Our target was the response regulator receiver domain of a Planctopirus protein, and our binder was a 67-residue minibinder.

Here is the target: MKILIADDDPNKMRQLKSFVMQEFVDAEILERNSFNSALRCAMLDEPTVILLDMTMPTFDVGGKETGGYERRYAGFEVLRRLKRRRKARRVIIVTQFERFGEGADQMTLEQLKEQLATQYPESYIVTVYYQASDAQWRDDLRVALDMAIERAIE

And the starting binder: SQKEFLRGAAVLEGDAEYLLANGPTQAYKEIMNGLSIAKKIKDKKERQKLHNDVKWHTEQNLIDLAQ

In silico complex, binder last:
């Protein structure tokens, strides 16, 4: 089983990778840190399950450089691009934020879940809320991964 | 070479302007910013990698617009 983890936070990436390796010892794990690289992997490397952050820089850049403009809704855009290209993947959103966007157009986590489920039912599985200080995300992610694996077997 | 890199960047800048003219403002910003960063990178291998990533990103936005 091939699992893509797309996230630009090094600690979060390390924690997610360690958990997946522990729970699924035979899984091939692909790590990407930008919108561009995550989308390319999602389209070309055919991961069966994607753990996807909502916010990532556009490009990978080493050293002191930033990866370009940050996409605040990178998760939506990955799903939109997959749908436009008719590529179904099993996508679990893993986010540490409860609110998204700015001002009057701000979206709560519950509103985000509703939009994802409505707009991208072919690929969207569920959202897992991540807090570095709380282990609850591990139980939630295990359930989410089991759901995604059952759907991929169909 | 530096000349080849700058020629490639000019092509992508033109594609970004085409995208802007047809609506995707975010794509324009991302492409122009990526090229600006690439022009500042001194390591040839690292610069070429970012340039190739920007090229792929540009191509995907052109495909998305055409659909």
């Amino acid at each position: 089983m091939k699992i893509l983890i797309a996230d630009d936070d090094p600690n979060k990436m390390r924690q997610l990778k360690s958990f997946v390796m522990q729970e699924f010892v035979d899984a091939e794990i692909l790590e990407r840190n930008s919108f561009n690289s995550a989308l390319r992997c999602a389209m070309l490397d055919e991961p069966t399950v994607i753990l996807l952050d909502m916010t990532m820089p556009t490009f990978d850049v080493g050293g002191k450089e930033t990866g370009g403009y940050e996409r605040r809704y990178a998760g939506f855009e990955v799903l939109r691009r997959l749908k436009r290209r008719r590529k179904a993947r099993r996508v679990i959103i893993v986010t540490q934020f409860e609110r998204f966007g700015e001002g009057a157009d701000q979206m709560t986590l519950e509103q985000l879940k509703e939009q994802l489920a409505t707009q991208y039912p072919e690929s969207y599985i569920v959202t897992v809320y991540y807090q570095a200080s709380d282990a609850q995300w591990r139980d939630d992610l295990r359930v989410a991964l089991d759901m995604a694996i059952e759907r991929a077997i169909e | 070479s530096q000349k080849e890199f700058l020629r490639g960047a000019a092509v992508l800048e033109g594609d970004a302007e085409y995208l802007l003219a047809n609506g995707p403002t975010q794509a324009y910003k991302e492409i122009m910013n990526g090229l600006s960063i690439a022009k500042k990178i001194k390591d040839k291998k690292e610069r070429q990698k970012l340039h190739n990533d920007v090229k792929w990103h540009t191509e995907q936005n052109l495909i998305d617009l055409a659909q």

The site combined target loop residues, including T58, F59, Y69 and R71, with a helical surface bearing F35, N36 and a cluster of arginines: R80, R81, R84 and R85. The binder faced it with helices 2 and 3.

All structures and effects on binding were computed, not measured. Each mutant was built on, and compared with, the best design so far, which we'll call the template. Changes were always in the binder, and the partners they touched belonged to the target.

## Mutant 1

We began with K29V in helix 2, plus D53E and W56F in helix 3. K29 had rested on Y69, D53 had a backbone hydrogen bond with N36, and W56 covered N36, L39 and R40. Basically, the trio pushed predicted binding far downward. The first two positions kept their partners, but F56 reached only R40, so the smaller ring was a plausible culprit.

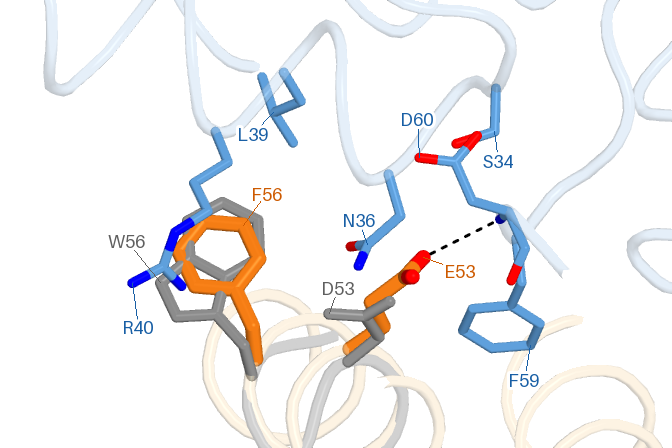
D53E and W56F near target N36, L39 and R40, with old side chains gray, new ones orange and target residues blue. The close-ups each come from a single predicted structure, whose polar contacts are dashed; a bond that most other predictions lack is treated as absent in the text.

## Mutant 2

L50F enlarged a helix 3 leucine that lay against F59 and V61. With it in place, modelled binding stayed about level, and leucine was kept. The ring touched only F59, so extra bulk apparently bought nothing.

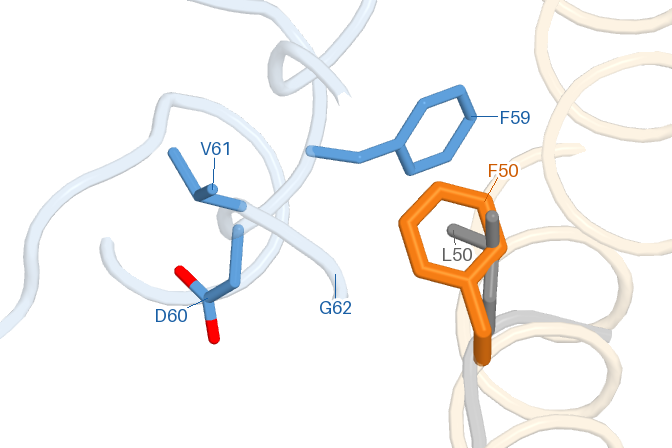
L50F beside target F59 and V61.

## Mutant 3

L50F returned with E30Y and I37T, both in helix 2. E30 had touched T58 and formed a salt bridge with R71, while I37 met V61. Predicted binding afterward was far weaker. The binder could not be placed reliably. Since L50F alone was tolerated, suspicion fell on the helix 2 changes.

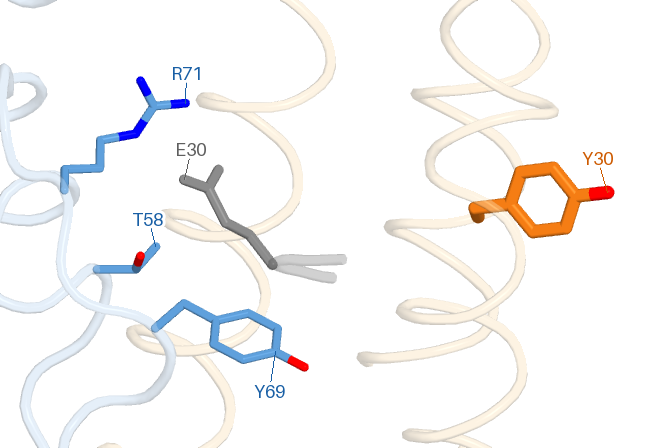
E30Y laid onto the template's pose, near target T58, Y69 and R71.

## Mutant 4

Next came I37V, E46D and D64S. I37 had leaned on V61; in helix 3, E46 grazed V61 and G62, and D64 paired with R80 and R84. The prediction was that these changes strongly disfavored complex formation. V37 made only glancing contacts, D46 had no steady partner, and S64 merely brushed the arginines. Losing the salt bridges probably contributed.

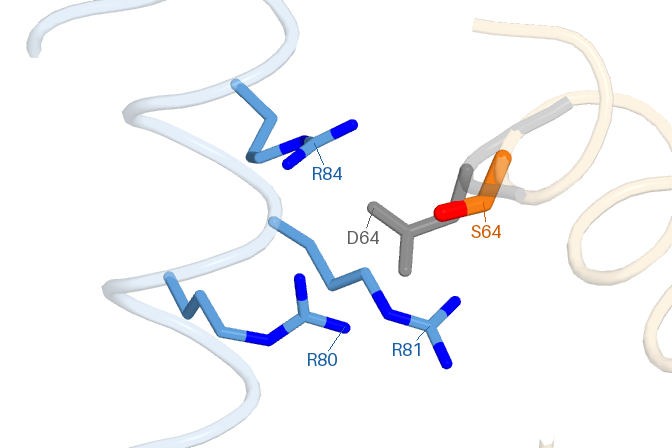
D64S facing target R80, R81 and R84.

## Mutant 5

Q67D altered the binder's terminal residue, which had skimmed R84 and R85. The computed call was weakened binding relative to the template. Aspartate only grazed R84 and formed no salt bridge, suggesting that merely putting an acid near arginines was not enough.

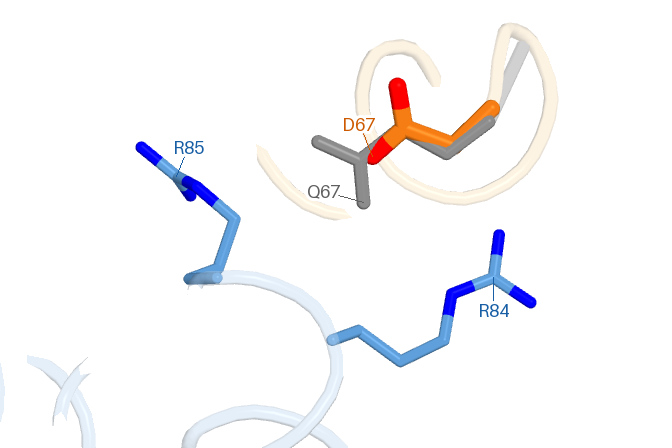
Q67D near target R84 and R85.

## Mutant 6

G34A added a methyl group in helix 2, where glycine had scarcely reached F59. Basically, it pushed predicted binding upward, and this mutant became the template. Alanine packed against F59, and binder E30 gained a hydrogen bond to T58, though binder N33 lost its bond to the Y69 backbone. The methyl probably filled a small gap, and alanine also generally steadies helices better than glycine.

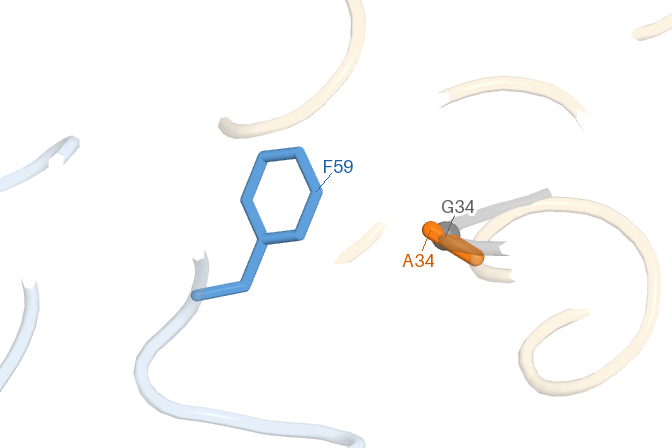
G34A beside target F59.

## Mutant 7

I37M, L50F and D53E came together. In the new template, I37 touched G62, L50 met F59 and V61, and D53 contacted N36 and F59. With all three in place, expected binding fell sharply. M37 shifted to T66, E53 lost F59 while staying near the acidic D60, and binder K49 lost its salt bridge to D60. The longer acid may have fitted poorly, though it was not tested alone.

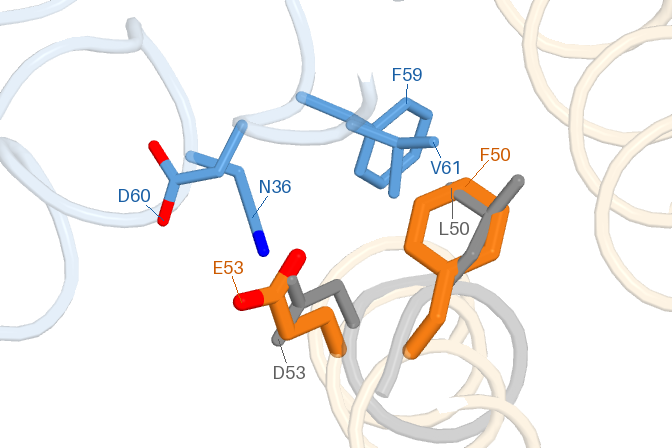
D53E and L50F near target N36, F59, D60 and V61.

## Mutant 8

Here D53E joined E46Q and L50D. E46 and L50 had both rested on V61, and L50 and D53 on F59. Computed binding was much weaker. No dependable arrangement emerged, but a charge against those nonpolar side chains would plausibly have been costly.

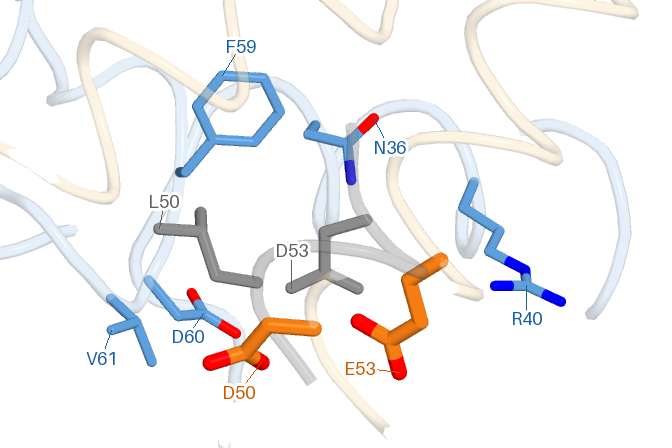
D53E and L50D laid onto the template's pose, near target F59, D60 and V61.

## Mutant 9

This mutant combined E30S, N61H and Q67R. E30 had engaged T58, Y69 and R71, N61 in helix 3 hydrogen-bonded to R81, and Q67 brushed R84 and R85. Together they were predicted to disfavor the complex heavily. H61 kept the R81 bond, but S30 and R67 had no stable partners, and binder K29 and N33 let go of Y69. Helix 2 seemed to have lost an anchor.

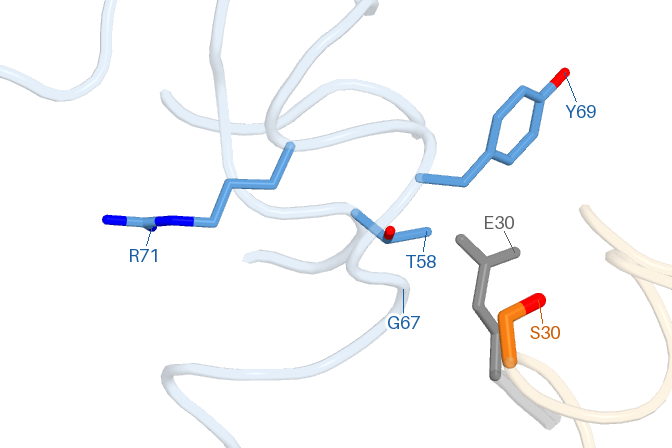
E30S near target T58, Y69 and R71.

## Mutant 10

E30Q kept the shape of the glutamate that paired with R71 but removed its charge. The modelled verdict was greatly weakened binding. The binder's placement became uncertain, and such a large response to so conservative a change suggested that the charge itself mattered.

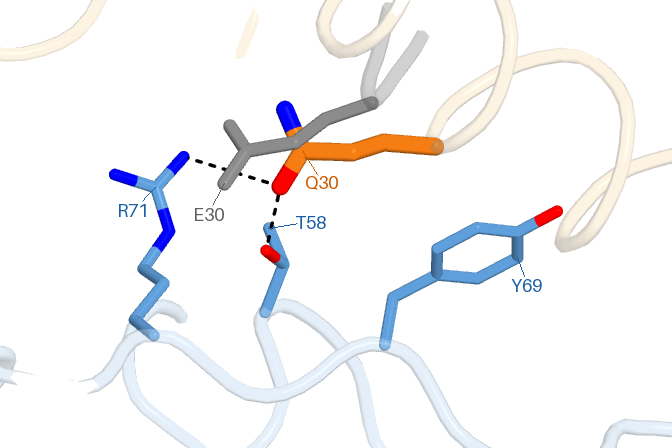
E30Q with target T58, Y69 and R71.

## Mutant 11

L12I lay in helix 1, where leucine had no lasting target contact. Basically, it moved predicted binding almost nowhere, and the template stayed. Isoleucine found no partner either, as one would expect away from the interface.

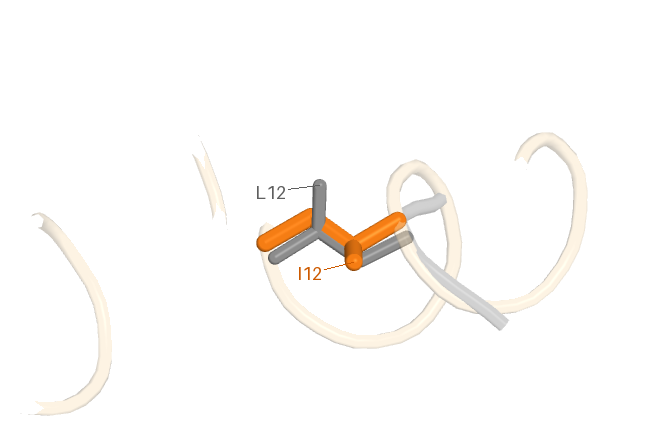
L12I, with no target residue close enough to draw.

## Mutant 12

Then came A34E, D53Y and H57Y. All three original residues had touched F59, and H57, in helix 3, also met F35 and T58. With these in place, computed binding fell steeply. There was no trustworthy pose to explain it, although three larger side chains might have crowded F59.

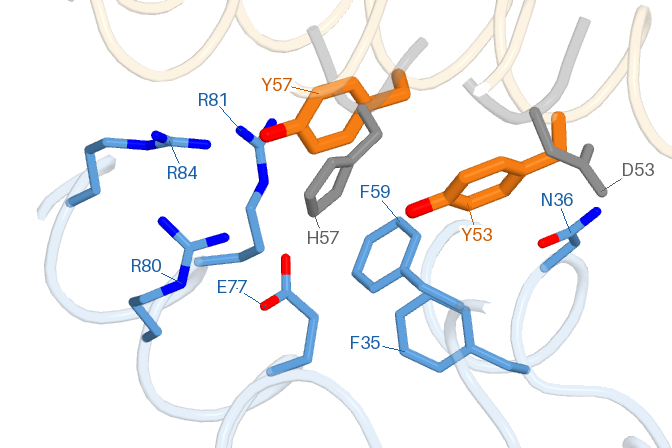
D53Y and H57Y near target F35, N36 and F59.

## Mutant 13

E30H put histidine where glutamate had held T58, Y69 and R71. Predicted binding was far weaker. The complex had no well-defined geometry, and a mostly uncharged ring presumably could not replace the salt bridge.

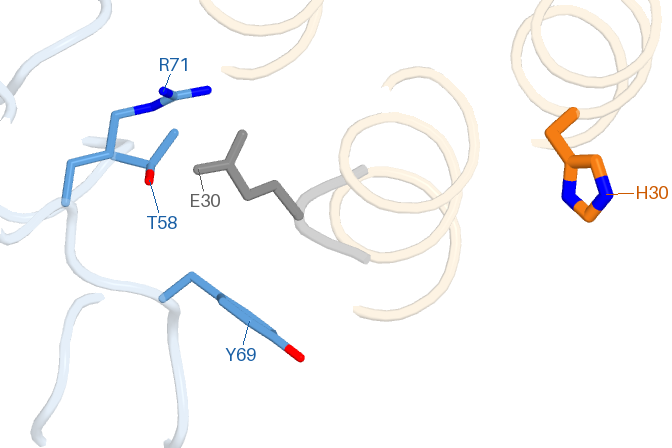
E30H laid onto the template's pose, beside target T58, Y69 and R71.

## Mutant 14

D64N swapped acid for amide at the residue bridging to R80 and R84. This was expected to disfavor complex formation. Asparagine hydrogen-bonded to R84, but the salt bridges and the packing on R81 disappeared. A neutral group seemed only a partial substitute among these arginines.

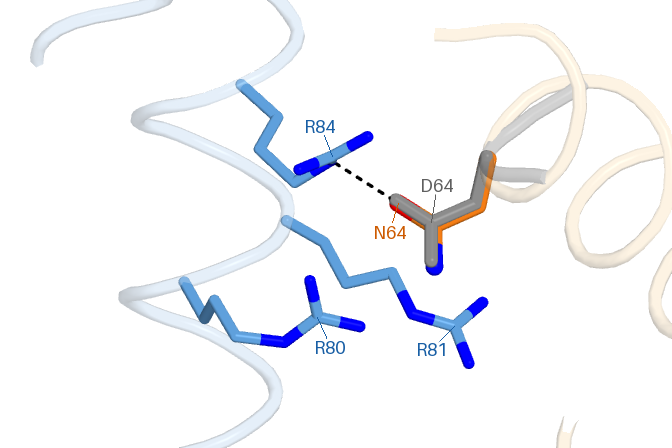
D64N facing target R80, R81 and R84.

## Mutant 15

Q26D, E30W and Q60W spanned both contact helices. Q26 had grazed E70 and R71, E30 paired with R71, and Q60 hydrogen-bonded to R85. The computed call was binding far below the template's. No reliable contacts could be read, but removing the E30 charge again might have been enough.

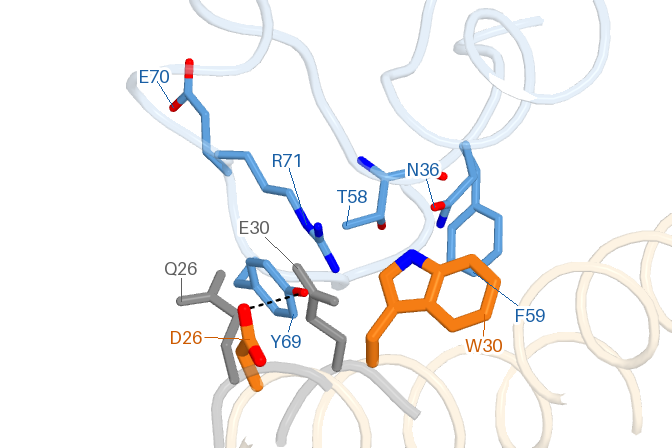
E30W and Q26D near target Y69, E70 and R71.

## Mutant 16

A34L, D53P and V54T each replaced a residue lying against F59. Basically, they drove modelled binding far downward. The pose was unresolved, leaving several suspects: leucine might have been too bulky, proline tends to break helices, and threonine brought polarity to a nonpolar contact.

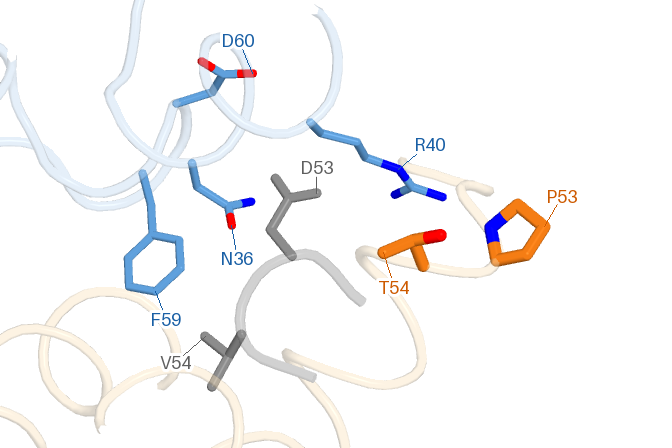
D53P and V54T laid onto the template's pose, near target N36, F59 and D60.

## Mutant 17

Next were H57F, N61E and Q67L. H57 had sat against F35, T58 and F59, N61 hydrogen-bonded to R81, and Q67 skimmed R84 and R85. With these in place, predicted binding rose, and all three joined G34A in the template.

F57 kept histidine's partners and added N36 and R71. E61 formed a salt bridge with R81, as binder D64 now did too, and L67 packed against R84 and made a backbone hydrogen bond with it. Fuller packing and better charge pairing probably helped, but no single change could take the credit.

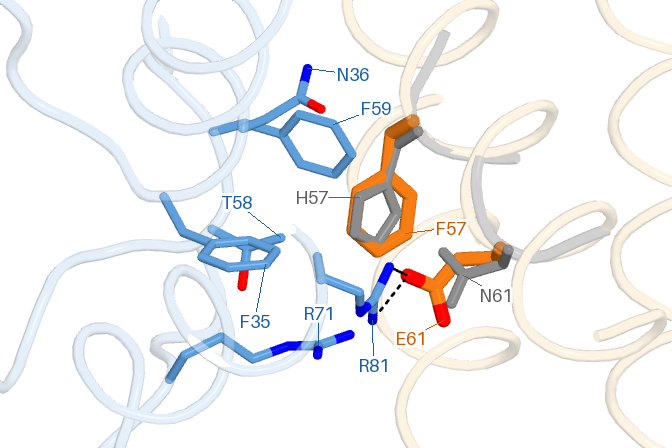
H57F and N61E among target F35, F59, R71 and R81.

## Mutant 18

I37A, V54I and D64E followed. I37 had just reached V61, V54 lay on F59, and D64 paired with R80, R81 and R84. Expected binding afterward was weaker. A37 met T66, I54 kept F59, and E64 traded its R81 salt bridge for R85, while binder Q26, N33 and F57 lost contacts with E70, Y69 and R71, respectively. The larger side chains may have nudged the binder off that loop.

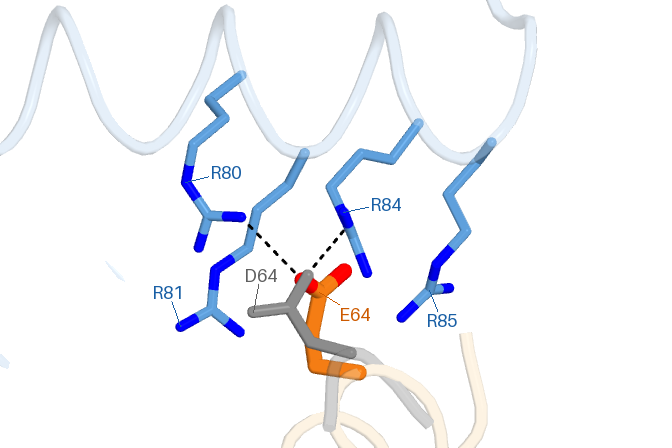
D64E among target R80, R81, R84 and R85.

## Mutant 19

K29N shortened and neutralized a side chain resting on Y69. By prediction, it left complex formation essentially unaffected, and lysine was kept. Asparagine still touched Y69, so that contact apparently needed no positive charge.

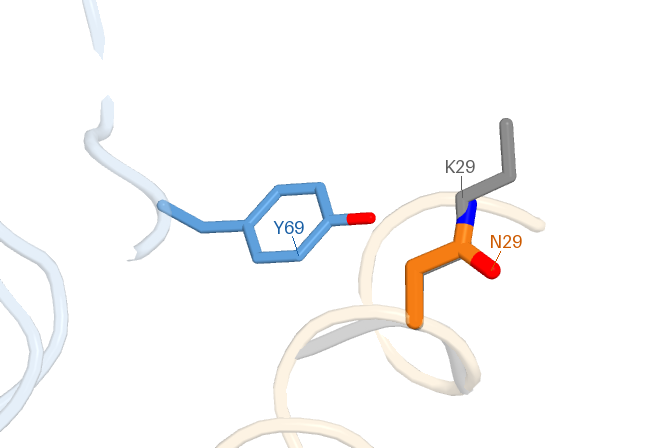
K29N beside target Y69.

## The design and its lessons

The best design carried G34A, H57F, N61E and Q67L. It was predicted to bind far better than the starting binder, with a confidently modelled interface.

Its sequence was: SQKEFLRGAAVLEGDAEYLLANGPTQAYKEIMNALSIAKKIKDKKERQKLHNDVKWFTEQELIDLAL

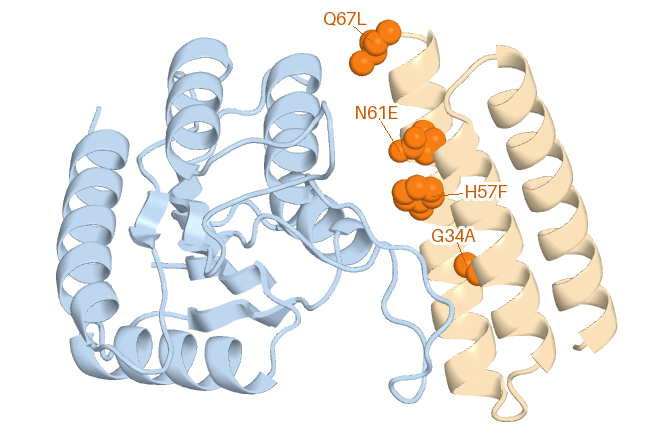
The whole final complex, with the target pale blue, the binder pale orange and the side chains changed from the start as orange spheres.

So what did this target want? First, the predictions favored well-placed acids: binder E30 against target R71, and binder D64 among R80, R81 and R84. Single changes supported both, and every mutant that replaced E30 fared far worse. Binder E61 added a pairing with R81, though only as part of a combination.

Second, they favored snug nonpolar packing around target F59, supplied by a small alanine at binder position 34 together with L50, V54 and an aromatic F57. Binder W56 covered target L39 and R40, and L67 lay against target R84. Binder positions 12, 29 and 50 each tolerated a substitution without gain.

Finally, the predictions argued against neutralizing binder E30 or D64, or placing aspartate at 67. More tentatively, because those changes came in groups, they discouraged shrinking W56, replacing D53, or bringing charge or extra polarity into the packing around target F59.